A site built from exposed β-strands poses a mixed chemical problem: a binder has to satisfy backbone hydrogen bonds, cover nonpolar side chains and accommodate charged ones, all in competition with water. The target here, an HTH LytTR-type domain-containing protein from Bacteroidota, presented such a site to a 79-residue minibinder. All structures and binding outcomes described below were computed, and none was measured.

Target sequence: MQSFFFIRQDGRNVKVDMHNIVYIEARKNYTRLVMTDRSAMVLITLKQWESILPESLFCRVHRGYIVNIERIISFDNKFIYLPGMNIAIGEQYKDELPSKVRIVASEAPKKEVLSDFEIC

Starting binder sequence: MFSKEKAKEIDELFFDFFEKYFKDFFKDGLPFTIIIFNFSEDIFDKYDISDFTSEEDKEAFKRFMKSFKKYLKEKGVIK

The predicted pose of the binder on its target:
Amino acid sequence: MQSFFFIRQDGRNVKVDMHNIVYIEARKNYTRLVMTDRSAMVLITLKQWESILPESLFCRVHRGYIVNIERIISFDNKFIYLPGMNIAIGEQYKDELPSKVRIVASEAPKKEVLSDFEIC
Amino acid sequence: MFSKEKAKEIDELFFDFFEKYFKDFFKDGLPFTIIIFNFSEDIFDKYDISDFTSEEDKEAFKRFMKSFKKYLKEKGVIK
């Protein structure tokens, strides 16, 4: 699987490395492709982005946002935390990210009860 | 020369400015597919945009970028 794609700009095909994408934001008339060192204005909808981007690497988390899973610092049930910002998780999208990532949780150890008469 | 933090500030201001004012420069929506920005001192004069549908839209974008540069100066973000 290629980790990049090309987008048409200025009579050229410009390479975009997917690892550099942080998130994609829906704006009124375009989507904003936000990368680590630059951004782009692209006449593609978030729905079209979903068909282009690998489902294993990108997640729609809000009607207005797709995030790069590799760029997520942390998340809870309300927010995705990215470098320098956070994104609210839309109610309709709340199960998307948990279904795509492995969450390792430890159980609290069961408390052992010590009897006072054992302290002798 | 713009720091990483200043370039990010200008990038965010560009998209907010674009949404507010693009209709003053472009009649029926966006005439182009993609513009990739590395905001530096040169960006306002060194873009090469061949995907415009008309020379009118190309000139409108030039005027738009001039207006954005002026806006940044007035806000004290540059110079």
């Amino acid at each position: 699987m290629q980790s990049f794609f090309f987008i048409r700009q200025d009579g050229r095909n410009v390479k975009v490395d997917m690892h550099n994408i942080v998130y994609i934001e829906a704006r009124k008339n375009y989507t904003r492709l936000v990368m680590t060192d630059r951004s782009a204005m692209v006449l593609i909808t978030l729905k079209q982005w979903e068909s282009i981007l690998p489902e294993s690497l990108f997640c729609r988390v809000h009607r207005g946002y797709i995030v790069n899973i590799e760029r997520i610092i942390s998340f809870d049930n309300k927010f995705i935390y990215l470098p320098g910002m956070n994104i609210a998780i839309g109610e309709q999208y709340k199960d998307e990210l948990p279904s795509k990532v492995r969450i390792v949780a430890s159980e609290a150890p069961k408390k052992e009860v010590l009897s006072d008469f054992e302290i002798c | 020369m713009f720091s990483k933090e200043k370039a990010k500030e200008i990038d965010e201001l560009f998209f907010d400015f674009f949404e507010k004012y693009f209709k003053d420069f472009f009649k029926d929506g966006l005439p182009f597919t993609i513009i990739i920005f590395n905001f530096s001192e040169d960006i306002f004069d060194k873009y090469d945009i061949s995907d415009f549908t008309s020379e009118e839209d190309k000139e409108a974008f030039k005027r738009f970028m001039k207006s954005f540069k002026k806006y940044l100066k007035e806000k004290g973000v540059i110079k």

Each variant carried one change to the template, meaning the best design up to that point. The first, I35M, lay in the binder's first strand. The starting design could not be placed reliably on the target, so the partners of Ile35 were unknown. The variant was predicted to grip about as firmly as the template. Met35 formed a main-chain hydrogen bond with the backbone of target Met41, an interaction that requires no methionine side chain, and the change was not kept.

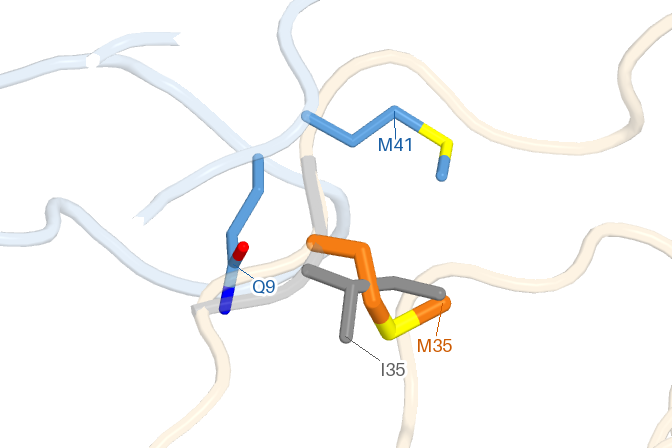
I35M beside target Gln9 and Met41, with the old side chain in gray, the new one in orange and target residues in blue. Each close-up shows one of several predicted models, with close polar atoms joined by dashes; only those that persist from model to model count as bonds in the text.

E19M replaced an acid in the binder's first helix, also without assignable contacts, with a nonpolar side chain. Predicted binding worsened. The variant's placement remained uncertain, so no particular contact could explain the loss, although the negative charge may have mattered.

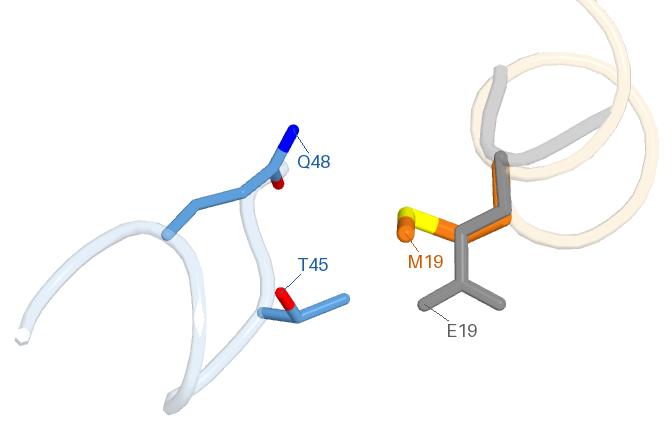
E19M with target Thr45 and Gln48, the old binder superimposed on the new pose.

F15L exchanged an aromatic ring in the same helix, its partners likewise undefined, for a smaller branched side chain. The calculations suggested a less potent binder. No dependable binding mode emerged, leaving the loss of nonpolar surface as only a possible cause.

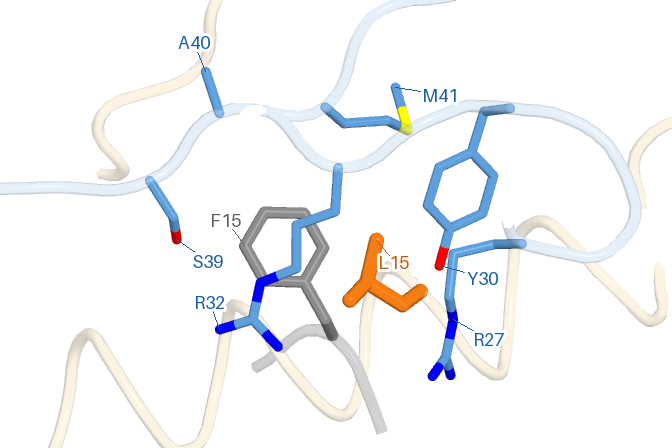
F15L among target Arg27, Tyr30, Arg32, Ser39, Ala40 and Met41.

T53K put a long, positively charged side chain into a binder loop, where the contacts of Thr53 were unresolved. In terms of predicted binding, it was an improvement, and the variant became the template. The complex was now well defined, with Lys53 resting against target Asp10. Their opposite charges may have helped to settle the binder, although no salt bridge was modelled.

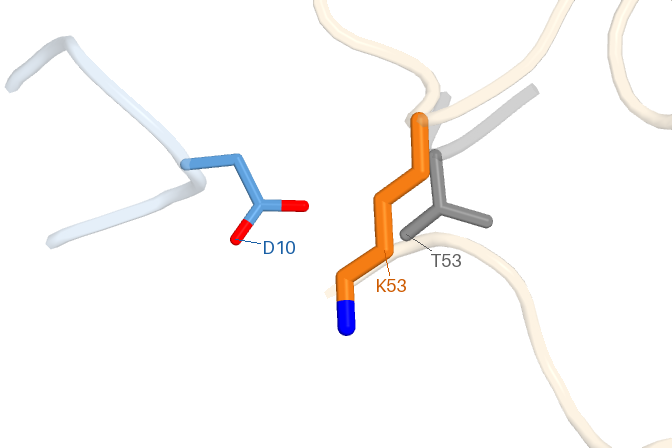
T53K beside target Asp10, with the old binder overlaid on the new pose.

F15W enlarged binder Phe15, which in this template lay against target Tyr30, Arg32, Ser39, Ala40 and Met41. The resulting binder was expected to grip less firmly, and it could no longer be positioned with confidence. Since leucine had also fared worse, this patch probably suited the size and shape of a phenyl ring, and Phe15 stayed.

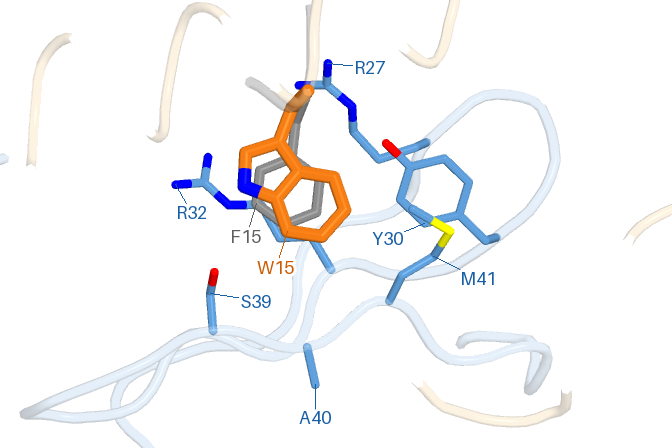
F15W among target Arg27, Tyr30, Arg32, Ser39, Ala40 and Met41.

I34L moved a side-chain branch in the binder's strand, where Ile34 touched target Ile7, Val14, Ala40 and Val42 and hydrogen-bonded through its backbone to Gln9. Predicted binding held. Leu34 kept that bond and most of the packing, trading Ala40 for Gln9, while a few contacts shifted elsewhere. Either isomer apparently covered this nonpolar patch adequately, and the template retained isoleucine.

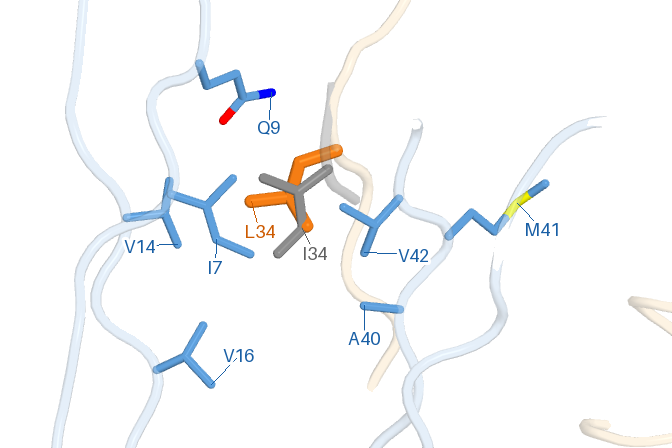
I34L with target Ile7, Gln9, Val14, Val16, Ala40, Met41 and Val42.

F32Y added a hydroxyl to binder Phe32, a loop residue that leaned on target Met41. The modelling indicated a less potent binder, and its position on the target became uncertain. A polar group may have been costly to bury beside methionine, but no reliable contacts were available to support this reading.

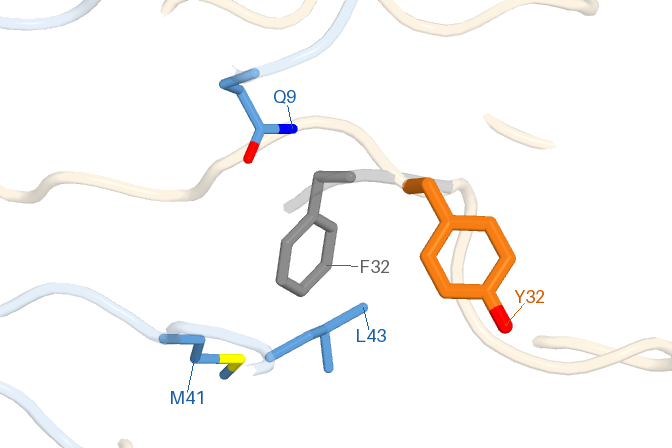
F32Y near target Gln9, Met41 and Leu43.

D11E lengthened binder Asp11, a first-helix acid that formed a salt bridge with target Arg32 and a hydrogen bond to Ser39. For predicted binding this was a large improvement, and it was carried forward. Glu11 preserved both interactions and also packed against Arg32, while binder Thr33 and Asp51 gained contacts with target Gln9. The extra methylene probably let the carboxylate reach its partners more comfortably while adding surface along the arginine.

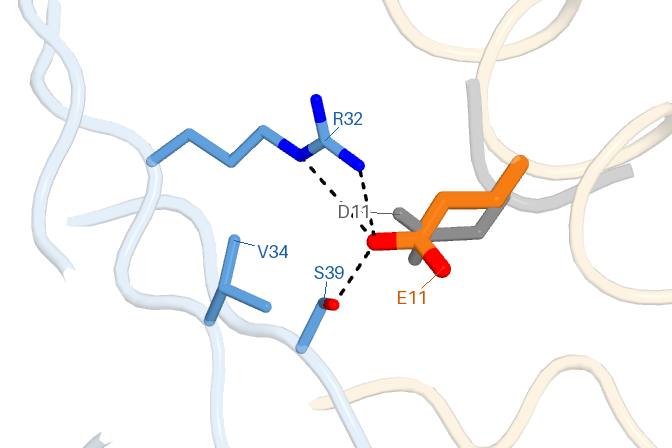
D11E with target Arg32, Val34 and Ser39.

E19D shortened binder Glu19, which now formed a salt bridge with target Arg27. The change yielded a binder predicted to grip far more firmly, which became the template. Asp19 kept the bridge and both hydrogen-bonded to and packed against target Tyr30. In addition, binder Glu12 paired with target Arg32, and the backbone of binder Phe15 bonded to Arg27. A shorter acid may have seated the helix more closely while preserving the charge that methionine had removed.

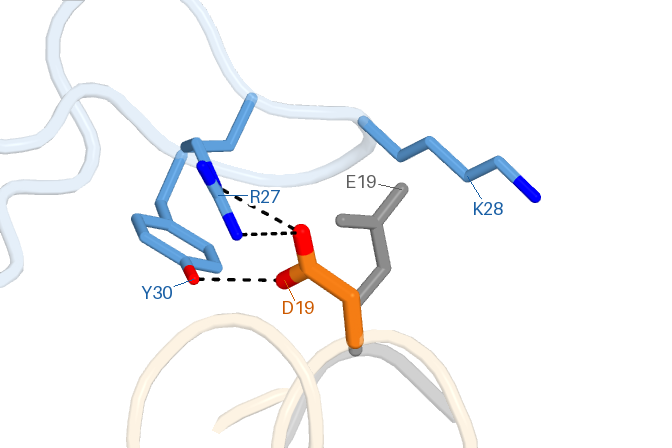
E19D with target Arg27, Lys28 and Tyr30.

F37W placed a larger ring on the binder's strand, where Phe37 touched target Met41 and shared a main-chain hydrogen bond with Ser39. Computed binding worsened. Trp37 made the same contacts, so these did not explain the decline; the bulkier indole may simply have been harder to accommodate.

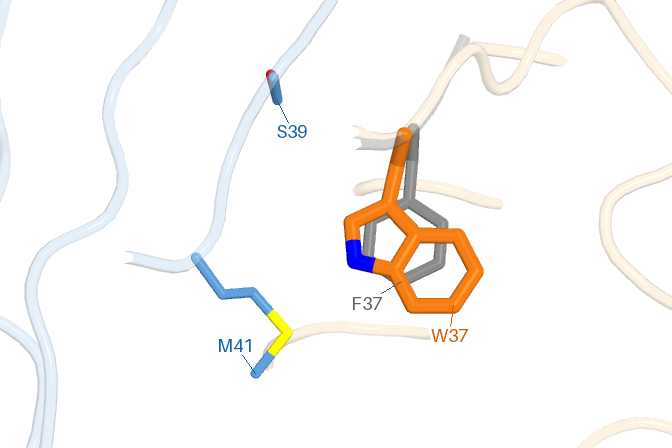
F37W beside target Ser39 and Met41.

L30I altered the branching of binder Leu30, a loop residue in contact with target Leu43. The variant was predicted to be about equally potent and was not adopted. Ile30 still met Leu43 and also reached target Asn29, which suggested that either aliphatic side chain served and that the added contact was worth little.

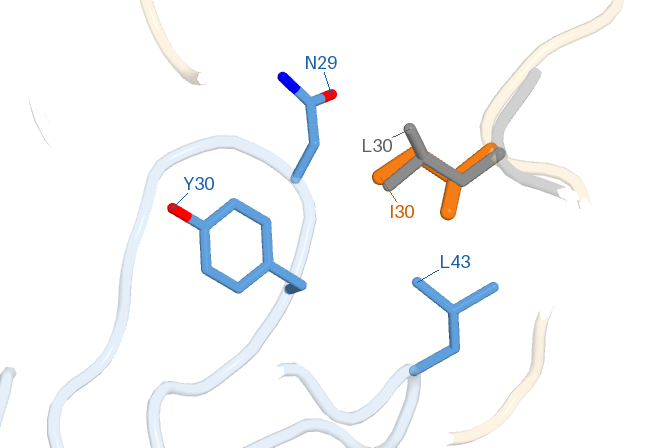
L30I with target Asn29, Tyr30 and Leu43.

L30R introduced a positive charge at the same contact with target Leu43. In terms of modelled binding, it was a step backward. Arg30 touched Leu43 and hydrogen-bonded to its backbone, and binder Thr33 gained packing, but binder Glu11 and Ile35 lost theirs against target Arg32 and Met41, respectively. The new bond probably did not repay these shifts or the cost of holding a charge against a nonpolar side chain.

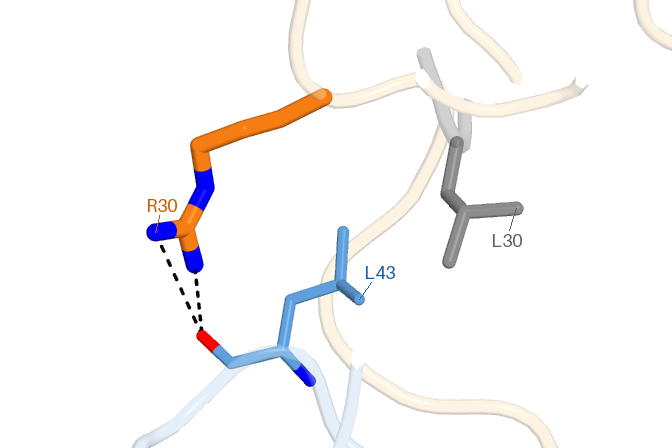
L30R beside target Leu43, with the old binder superimposed on the new pose.

E12D shortened binder Glu12, the other helix acid paired with target Arg32. This binder was expected to grip about as firmly as the template, which remained unchanged. Asp12 maintained the salt bridge, so charge appeared to matter more than reach at this position.

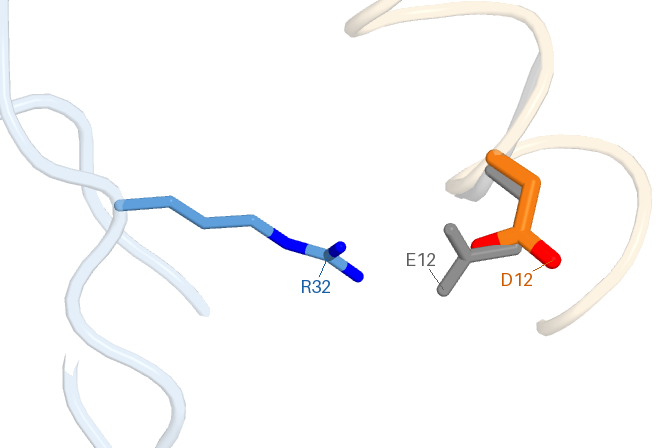
E12D beside target Arg32.

F37L replaced the binder ring that lay on target Met41 with an aliphatic group. Binding held in the prediction, and Phe37 was retained. Leu37 kept the backbone bond to target Ser39 but no longer touched Met41, while binder Lys8 gained a hydrogen bond to the backbone of target Gly84. The aromatic contact thus seemed dispensable, at least with leucine in its place.

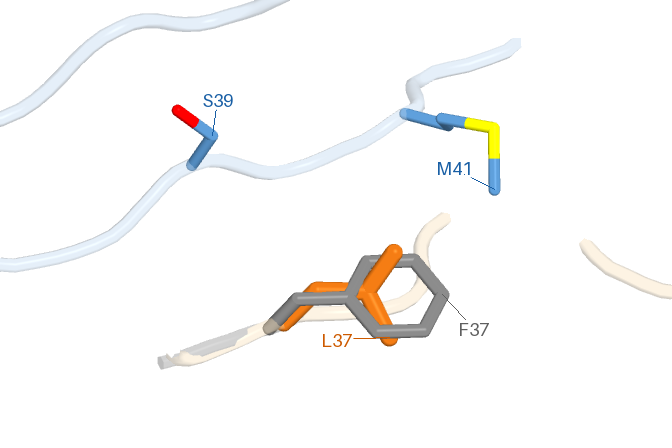
F37L beside target Ser39 and Met41.

F37Q substituted a polar amide for the same ring next to target Met41. The calculations pointed to a far less potent binder. Gln37 kept the Ser39 bond but lost Met41, and binder Thr33, Ile34 and Ile35 each lost an interaction, with target Gln9, Ala40 and Met41, respectively. New contacts elsewhere, including a salt bridge from binder Asp48 to target Arg38, did not compensate. Given that leucine was tolerated, the likely cause was polarity unsettling the strand.

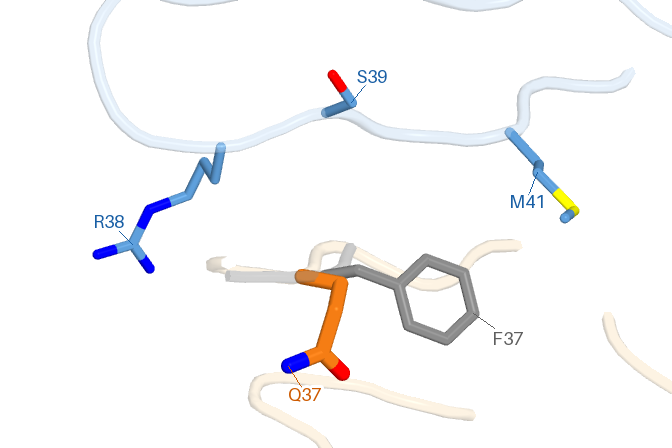
F37Q with target Arg38, Ser39 and Met41.

F37V put a small, β-branched nonpolar residue where Phe37 had met target Met41. For computed binding, this was a step back from the template. Val37 kept only the backbone bond to Ser39, just as leucine had, so its own contacts did not account for the difference. Taken together, the variants suggested that the position preferred a hydrophobic side chain larger than valine and smaller than tryptophan.

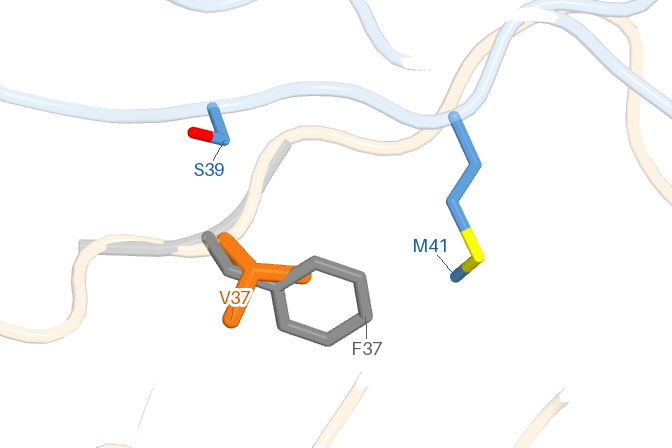
F37V beside target Ser39 and Met41.

D51S removed the charge of binder Asp51, a loop residue that formed a salt bridge with target Arg12 and both touched and hydrogen-bonded to Gln9. The predicted grip was about as firm as before, and the change was not kept. Ser51 preserved the hydrogen bond, while binder Ser50 bonded to Arg12 and binder Lys8 to the backbone of target Gly84. These neutral partners for Gln9 and Arg12 may have offset the lost bridge.

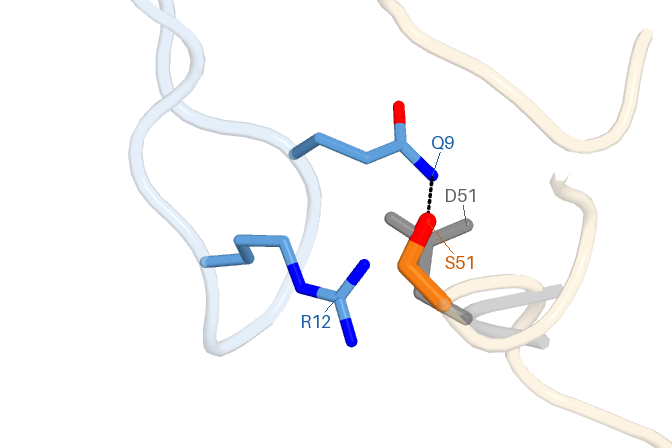
D51S with target Gln9 and Arg12.

The best design overall combined T53K, D11E and E19D. It had a confidently modelled interface and was predicted to bind far better than the starting design.

Final binder sequence: MFSKEKAKEIEELFFDFFDKYFKDFFKDGLPFTIIIFNFSEDIFDKYDISDFKSEEDKEAFKRFMKSFKKYLKEKGVIK

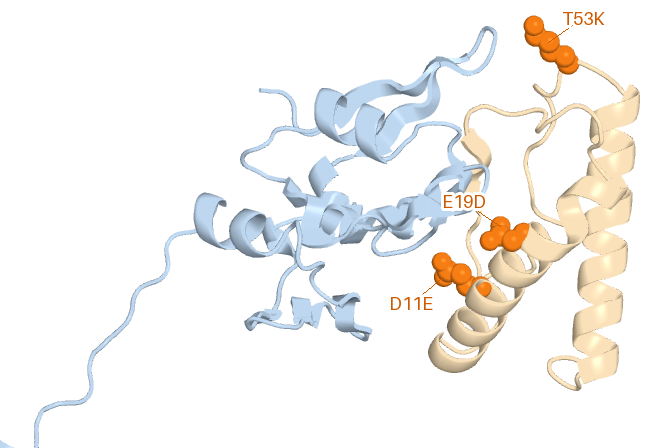
The final complex, with the target in pale blue, the binder in pale orange and the side chains that differ from the start as orange spheres.

The predictions favored a binder that met the target's arginines with an acidic helix face: glutamate at binder position 11 for target Arg32 and Ser39, aspartate at 19 for Arg27 and Tyr30, and either acid at 12. Among these acids they favored Phe15, lying across target Tyr30 and Met41, over both leucine and tryptophan. Alongside the helix, binder residues 33, 35 and 37 paired through their backbones with target Leu43, Met41 and Ser39, supported by isoleucine or leucine at binder position 34 and phenylalanine or leucine at 37.

In the binder's loops, the models preferred lysine at 53 near target Asp10, phenylalanine at 32 and an aliphatic residue at 30, while accepting aspartate or serine at 51. They disfavored methionine in place of the acid at 19, too much or too little bulk at 15 and 37, and polar or charged groups at 30, 32 and especially 37, where the binder covered target Leu43 and Met41.